The surface this binder covers is built from strands and neighbouring loops of an archaeal RNA 2',3'-cyclic phosphodiesterase. It is rich in arginine and lysine, with aromatic rings and small polar groups among the positive charges. The binder is a helical minibinder of 63 residues. All structures and binding effects described here come from computation, not measurement.

Target sequence: MRCFIAIDVSNFFVEALDELSKIQGLKLVSPENLHITLKFLGEVEESKVEKIYESMRQALEKFDSFSISFRGMGVFPSLRYIRVIWVGVERNRERIIEMQKALERELEKLNFKREKKFSPHLTLARVKFLREKQKILKLISKFENVEFGELRVEKVRLKKSRLTPQGPIYTTVREICLQ

Starting binder: NEEILDKLFDKIFDNDEDDERLAQFLANFKSESGGDSFSVEDLKSKFKEDAPEFAEILEEVLR

Structure prediction before any mutation:
Amino acid sequence: MRCFIAIDVSNFFVEALDELSKIQGLKLVSPENLHITLKFLGEVEESKVEKIYESMRQALEKFDSFSISFRGMGVFPSLRYIRVIWVGVERNRERIIEMQKALERELEKLNFKREKKFSPHLTLARVKFLREKQKILKLISKFENVEFGELRVEKVRLKKSRLTPQGPIYTTVREICLQ
Amino acid sequence: NEEILDKLFDKIFDNDEDDERLAQFLANFKSESGGDSFSVEDLKSKFKEDAPEFAEILEEVLR
Repeated sequence: MRCFIAIDVSNFFVEALDELSKIQGLKLVSPENLHITLKFLGEVEESKVEKIYESMRQALEKFDSFSISFRGMGVFPSLRYIRVIWVGVERNRERIIEMQKALERELEKLNFKREKKFSPHLTLARVKFLREKQKILKLISKFENVEFGELRVEKVRLKKSRLTPQGPIYTTVREICLQ
Repeated sequence: NEEILDKLFDKIFDNDEDDERLAQFLANFKSESGGDSFSVEDLKSKFKEDAPEFAEILEEVLR
């Protein structure tokens, strides 16, 4: 099963998603699927789930709950070649990075490779084809300094992904509650 | 180079987490290279080092 570790996020992005929905060639993330990915695990054997859960428990043991804010809009990989449109994390961004590093230290013991660089973000849309680039650039500029909302980070989840013709279905396999 | 990247993304588009991983990888790769341009050979080397699964897909695209 394909797995990732994430923080699930409420839909603070109604206006941004509505504006993006008017642009051809975008696949919007469904509101129920909004999240911050902390670690991609790829294809995982079901027998490894309990070991991954224990690694999450050990990594997250030292973390209390905390608040983050969502601010600004950006793209990956670049403004010249747009494939992903995302919202940034501002408040306590370093706390998310510390959490991700703690997860990587424990998961490396299970042979999950570390990522060289991690940038906290929330994906709003993916590009199927790019026909209206200037509309995207205008929205990035419009939302550059917008603060979308605040989330109390209380839970970190092991998610599994199943692709369907209607889009991905994410299911929580395990959950760590922060104090 | 964009045509090759488009073919890579077309191959993995049905895997939402894979296309996001590729997009972030390219963002980081571009940052380390100090600019907007890169060679296919440099990309191949970086994939083999850091993301072997994408290296395999790139080989299929280049055939």

The first variant combines Leu5→Val, Phe9→Gln and Leu26→Ile. In the binder's first helix, Leu5 and Phe9 rest against target Tyr81, with Phe9 also meeting Arg83; in its second, Leu26 touches target Pro77. Where does this variant land relative to the starting design? Far below it in predicted binding. It cannot be placed reliably on the target, so its contacts are unknown. Reduced nonpolar cover for Tyr81 is a possible cause, but no single edit can be blamed.

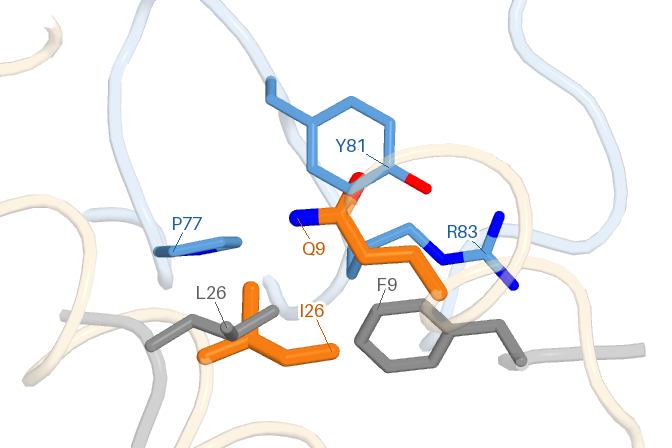
Phe9→Gln and Leu26→Ile are laid onto the earlier pose, with old side chains gray, new ones orange, and target Pro77, Tyr81 and Arg83 blue. Here and below, any dashes link polar atoms that lie close in one sampled model; the description keeps to bonds found in a majority of the models.

Gln24→Phe replaces a second-helix residue that lies against target Phe76 and His121. Is this variant a poorer binder than the starting design? No, it is predicted to be a better one, and the edit is kept. The new ring touches target Phe76, Lys117, Phe118 and Ser119, although binder Ala27 loses contact with Phe76. A site with two phenylalanines probably suits an aromatic ring better than a polar amide.

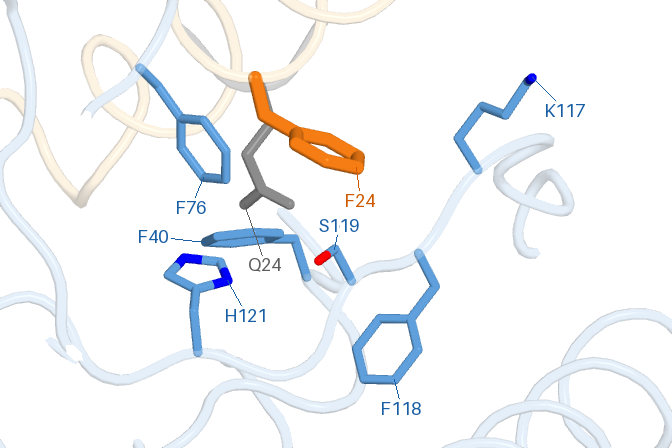
Gln24→Phe is shown with target Phe76, Lys117, Phe118, Ser119 and His121.

Glu20→Asp shortens a second-helix acid that touches target Val84, hydrogen-bonds to His121 and Thr123, and forms a salt bridge with Arg126. Does the edit favour or disfavour binding? It favours binding in the model and is carried forward. Asp20 keeps all those partners except His121. Nearby, binder Asp14 gains a salt bridge to target Arg2 and binder Asn15 a backbone hydrogen bond to Arg126, while binder Asp19 loses its bridge to Arg126. The shorter acid may let this stretch settle more comfortably.

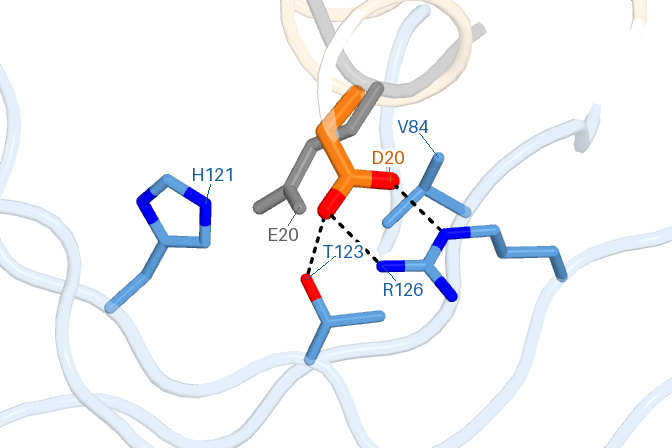
Glu20→Asp is shown among target Val84, His121, Thr123 and Arg126.

Asp50→Glu lengthens a third-helix acid that forms a salt bridge with target Lys116. Does it leave binding unchanged? Yes, predicted binding is about the same, and the edit is not kept. Glu50 retains the bridge and adds a backbone hydrogen bond to target Lys113. The flexible lysine can presumably accommodate an acid of either length.

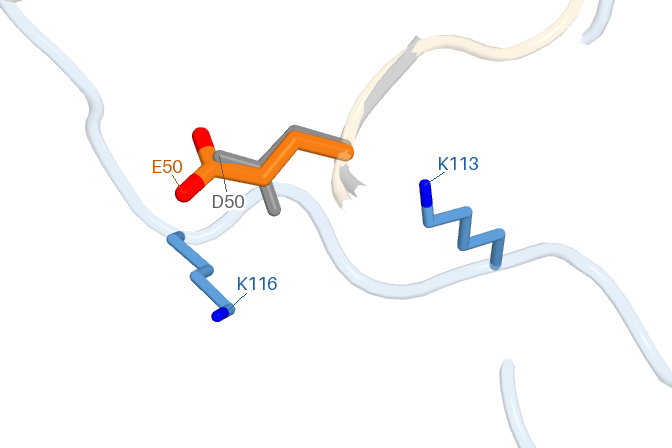
Asp50→Glu is shown beside target Lys113 and Lys116.

Asp16→Tyr alters the start of the second helix. The aspartate pairs with target Arg2, hydrogen-bonds to Ser161 and Tyr170, makes a backbone hydrogen bond with Arg126, and touches Leu163 and Pro168. Does the edit make a better binder? No, a worse one is predicted. Of those partners, tyrosine keeps only Arg2, without the salt bridge, and the binder shifts position. A bulky neutral ring probably cannot stand in for a small acid in this polar network.

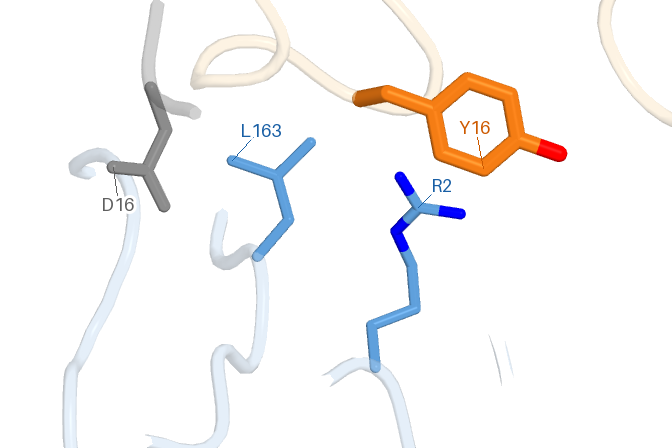
Asp16→Tyr is shown near target Arg2 and Leu163, with the old binder laid onto the new pose.

Glu2→Arg, Phe9→Leu and Ala23→Asp come together. Binder Glu2 touches target Tyr81, binder Phe9 meets Tyr81 and Arg83, and binder Ala23 sits against target Phe76 and Val84. Is this variant expected to bind more tightly than the best design so far? No, far less tightly. Arg2 and Leu9 of the binder keep their positions' partners, but Asp23 leaves Phe76 and engages target Thr123 and Arg126 as the binder moves. A charge at this nonpolar spot may compete for binder Asp20's site, though the edits' effects cannot be separated.

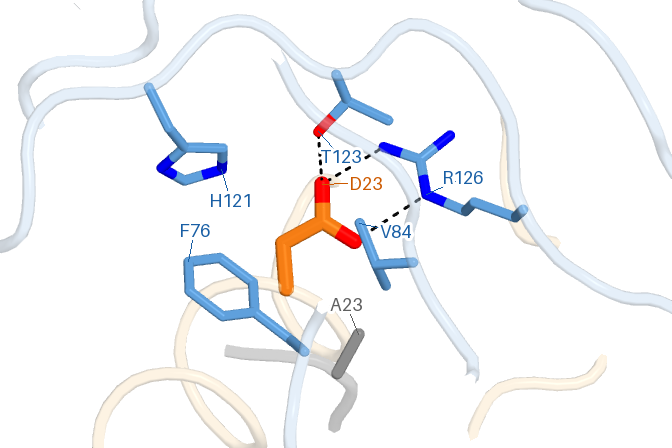
Ala23→Asp is shown with target Phe76, Val84, Thr123 and Arg126, the old binder overlaid on the new pose.

Glu17→Asp shortens a second-helix acid that hydrogen-bonds to target His35 and Thr37 and leans on Phe40. Where does this variant land relative to the best design so far? On par in predicted binding, so Glu17 stays. Asp17 holds the same partners, which may explain the tolerance. Its added salt bridge to target Arg126 brings no evident benefit.

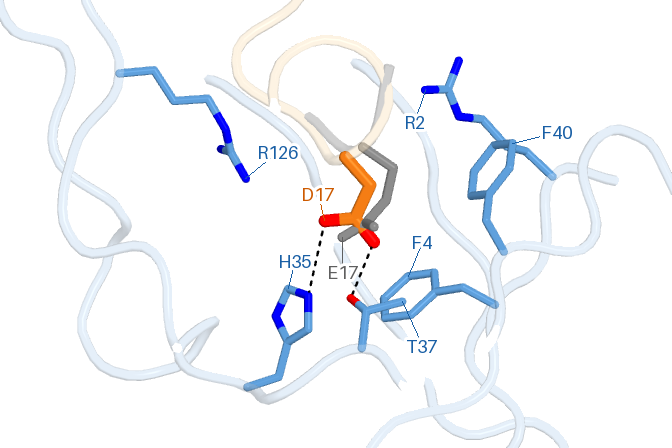
Glu17→Asp is shown with target His35, Thr37, Phe40 and Arg126.

Asp20→Asn removes the charge from the binder residue that meets target Val84, Thr123 and Arg126. Is this variant a poorer binder than the best design so far? Yes, it is computed to be poorer. Asn20 hydrogen-bonds to target His121 and Thr123 but lacks the bridge to Arg126, and binder Asp14 and Asn15 lose contacts too. Since the two side chains are nearly the same size, charge is the likely difference.

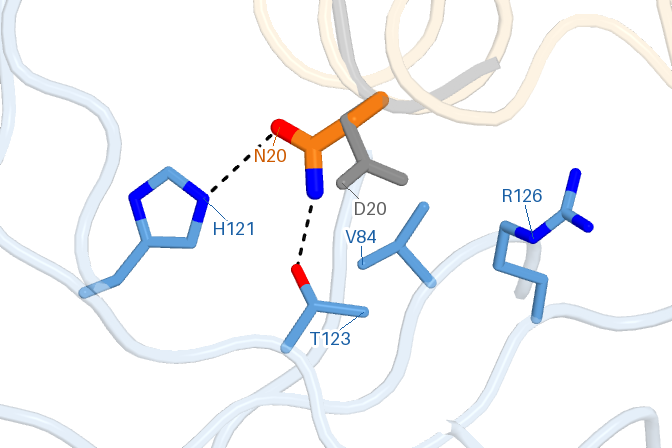
Asp20→Asn is shown among target Val84, His121, Thr123 and Arg126.

Phe9→Asp, Ala23→Val and Phe24→Tyr change three nonpolar binder residues. The first lies on target Tyr81 and Arg83, the second on Phe76 and Val84, and the third on Phe76 and the loop from Lys117 to Ser119. Does the combination favour or disfavour binding? It strongly disfavours predicted binding. No dependable bound arrangement emerges, so contacts cannot explain the result. Losing the ring at 9 or crowding at 23 could contribute.

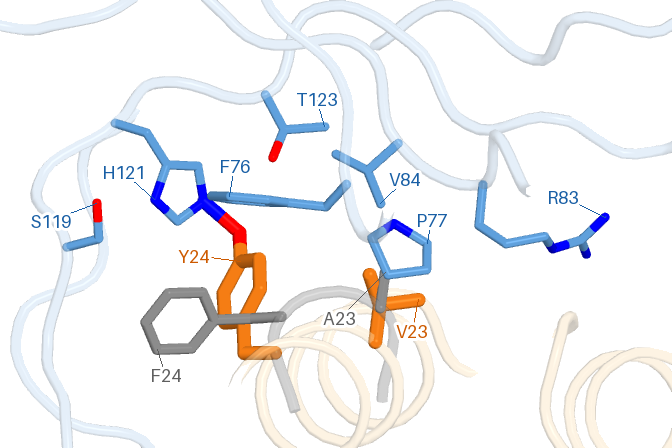
Phe24→Tyr and Ala23→Val are shown near target Phe76, Val84, Ser119 and His121.

Leu5→His changes a first-helix residue that touches target Tyr81 and shares a backbone hydrogen bond with it. Does the edit leave binding unchanged? No, modelled binding goes down. His5 preserves both interactions, so the local contacts offer no explanation. The more polar histidine may simply be a poorer surface for the tyrosine ring.

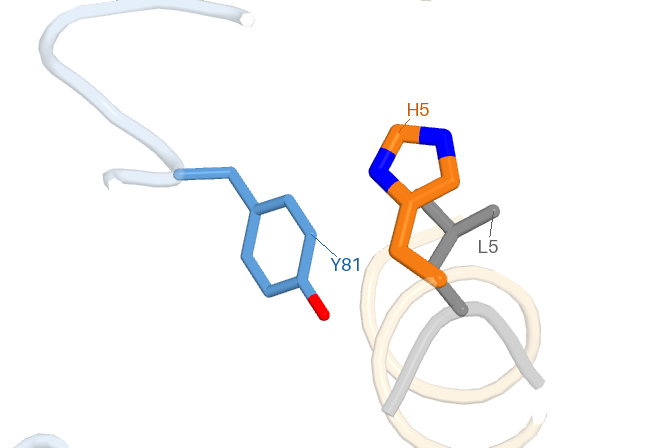
Leu5→His is shown beside target Tyr81.

Asp18→Glu, Asp20→Gln and Glu49→Met replace three binder acids. These form salt bridges with target Arg2, Arg126 and Lys116 respectively, and Asp20 also hydrogen-bonds to target Thr123. Do the edits make a better binder? No, a far worse one by prediction, with a placement too uncertain to read contacts from. Neutralising position 20 is a plausible contributor, given the asparagine result, but the other edits may share the blame.

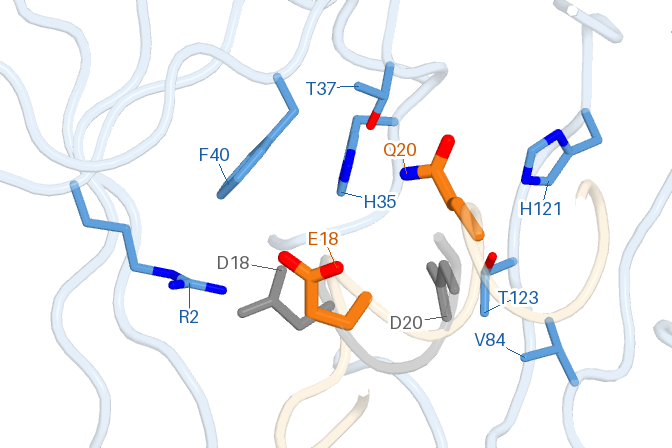
Asp20→Gln and Asp18→Glu are laid onto the earlier pose near target Arg2, Phe40, Val84 and Thr123.

Asn15→Gln, Asp16→Asn and Asp20→Glu affect three binder residues that all interact with target Arg126. Asn15, in a loop, also touches target Lys27, while Asp16 bonds to target Arg2, Ser161 and Tyr170. Does this variant bind more tightly than the best design so far? No, less tightly in the model. Gln15 moves to target Leu163, Asn16 loses the salt bridge and the bonds to Arg126 and Tyr170, and Glu20 regains target His121. The result fits the earlier preferences for aspartate at 16 and 20, without isolating either.

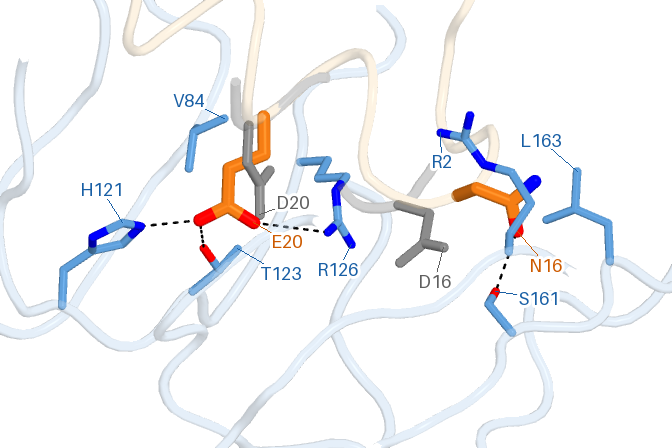
Asp16→Asn and Asp20→Glu are shown with target Arg2, His121, Thr123, Arg126 and Ser161.

Asp14→Gln, Asp19→Phe and Lys30→Met span a binder loop and the second helix. Asp14 pairs with target Arg2, Asp19 rests against target Arg126, and Lys30 only grazes target Pro77, Ser78 and Tyr81. Where does this variant land relative to the best design so far? Above it in predicted binding, and all three edits are kept. Gln14 gives up the salt bridge and just brushes target Leu163, Phe19 spreads across target Arg83, Val84 and Arg126, and Met30 settles on target Pro77. Added nonpolar contact probably helps, since arginine offers a ring both a flat face and a hydrocarbon stem, but the credit belongs to the set.

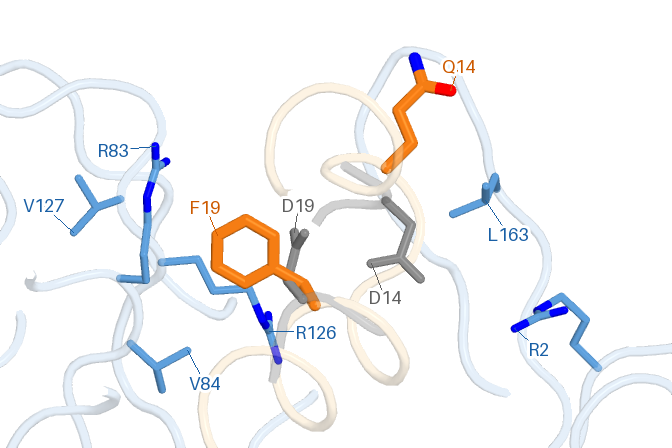
Asp19→Phe and Asp14→Gln are shown with target Arg2, Arg83, Val84, Arg126 and Leu163.

Leu5→Phe, Arg21→Val and Phe24→Ile are made together. Leu5 touches target Tyr81, Arg21 lies on target Phe40 and pairs with Glu115, and Phe24 spans target Phe76 and the Lys117 loop. Is this variant a poorer binder than the best design so far? Yes, it is predicted to be poorer. Phe5 still meets Tyr81, but Val21 keeps only Phe40 and Ile24 only Phe76. The two shorter side chains apparently lack the necessary reach, though each edit's share is unknown.

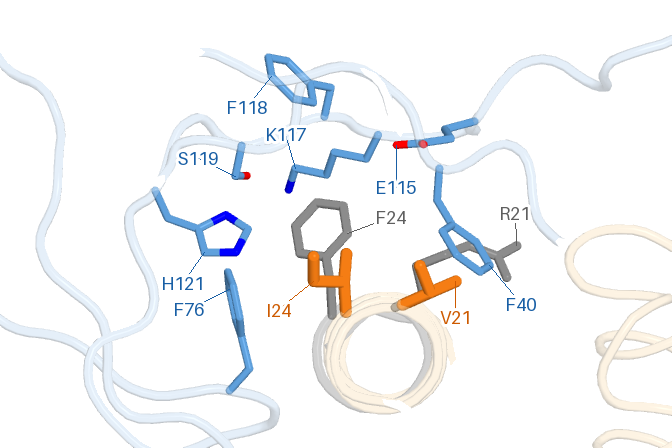
Phe24→Ile and Arg21→Val are shown with target Phe40, Phe76, Glu115 and Phe118.

Ala27→Met enlarges a second-helix residue that touches target Pro77. Does it favour or disfavour binding? It does neither in the prediction, so Ala27 stays. Methionine reaches target Phe76 as well as Pro77. There seems to be room here, but the cost of ordering a flexible side chain may offset the extra contact.

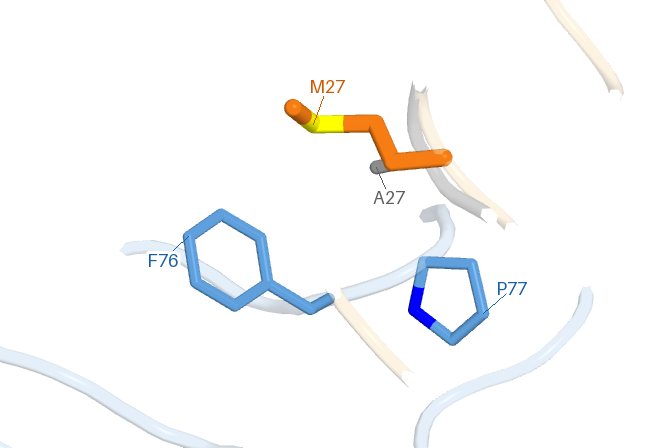
Ala27→Met is shown beside target Phe76 and Pro77.

Ala23→Tyr puts a large ring where a binder methyl group meets target Phe76 and Val84. Does it leave binding unchanged? No, predicted binding falls sharply. Tyr23 keeps both neighbours and adds hydrogen bonds to target His121 and Thr123. However, binder Glu17 loses its bonds to target His35 and Thr37, and binder Phe19 comes away from Val84. The ring probably acts as a wedge, gaining contacts at its neighbours' expense.

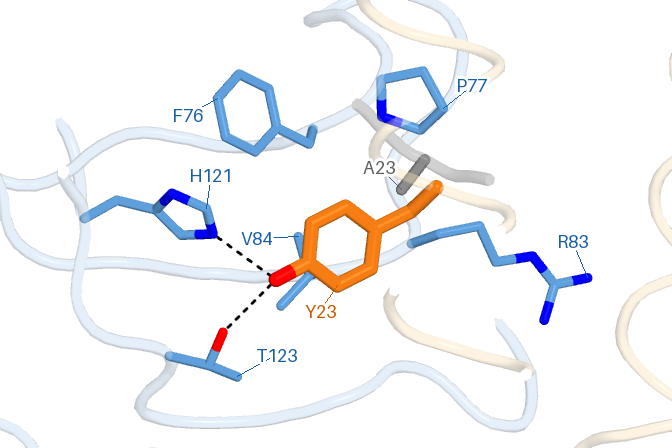
Ala23→Tyr is shown among target Phe76, Val84, His121 and Thr123.

Asn15→Asp, Phe19→Lys and Glu32→Lys each alter the binder's charge. Asn15 lightly touches target Arg2 and Leu163, Phe19 covers target Arg83, Val84 and Arg126, and Glu32 pairs with target Lys117. Do these edits make a better binder? No, a worse one is expected. Asp15 gains a salt bridge to Arg2, but Lys19 merely skims Val84, and Lys32 sits close to the positive Lys117. Lost ring contacts and charge repulsion probably outweigh the new bridge.

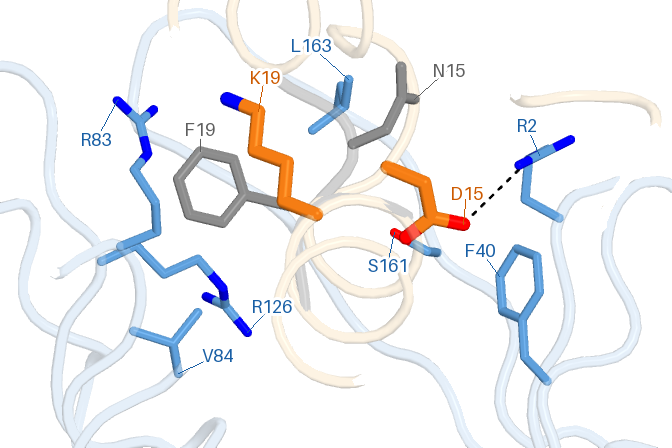
Phe19→Lys and Asn15→Asp are shown with target Arg2, Phe40, Arg83, Val84 and Arg126.

The best design overall carries Asp14→Gln, Asp19→Phe, Glu20→Asp, Gln24→Phe and Lys30→Met. It is predicted to bind far better than the starting design, and its interface is modelled with confidence.

Final binder: NEEILDKLFDKIFQNDEDFDRLAFFLANFMSESGGDSFSVEDLKSKFKEDAPEFAEILEEVLR

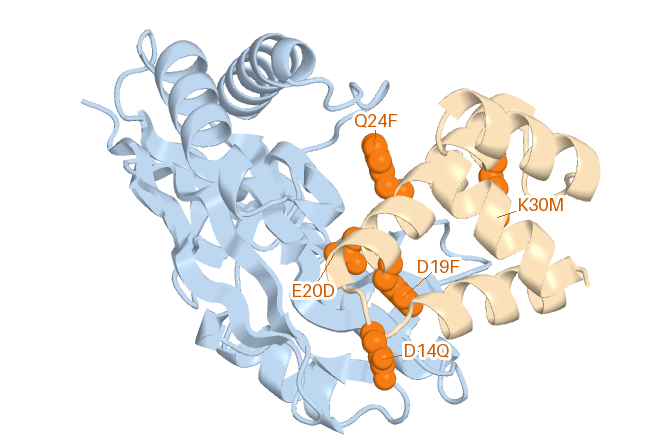
The whole final complex is shown with the target pale blue, the binder pale orange, and side chains that differ from the start as orange spheres.

Against this target, the predictions favour a binder whose second helix carries most of the interface, with acids at its start and nonpolar side chains further along. Binder position 20 does best with aspartate, facing target Thr123 and Arg126, and both its charge and its length appear to matter. Position 16 also prefers aspartate, while 17 and 50 accept either acid.

Phenylalanine is favoured at binder position 24, between target Phe76 and Phe118. Phenylalanine at 19 and methionine at 30 also look suitable, although their benefit appears only jointly with Gln14. Position 23 is best left as alanine, whereas 27 tolerates methionine without gain. In the first helix, the predictions support keeping Leu5 against target Tyr81, and Phe9 too, though the evidence for Phe9 comes only from combined edits.

The changes to avoid, by these predictions, are neutralising the acids at 16 and 20, adding bulk at 23, making the contacts with target Tyr81 more polar, and placing lysines beside the target's own positive charges.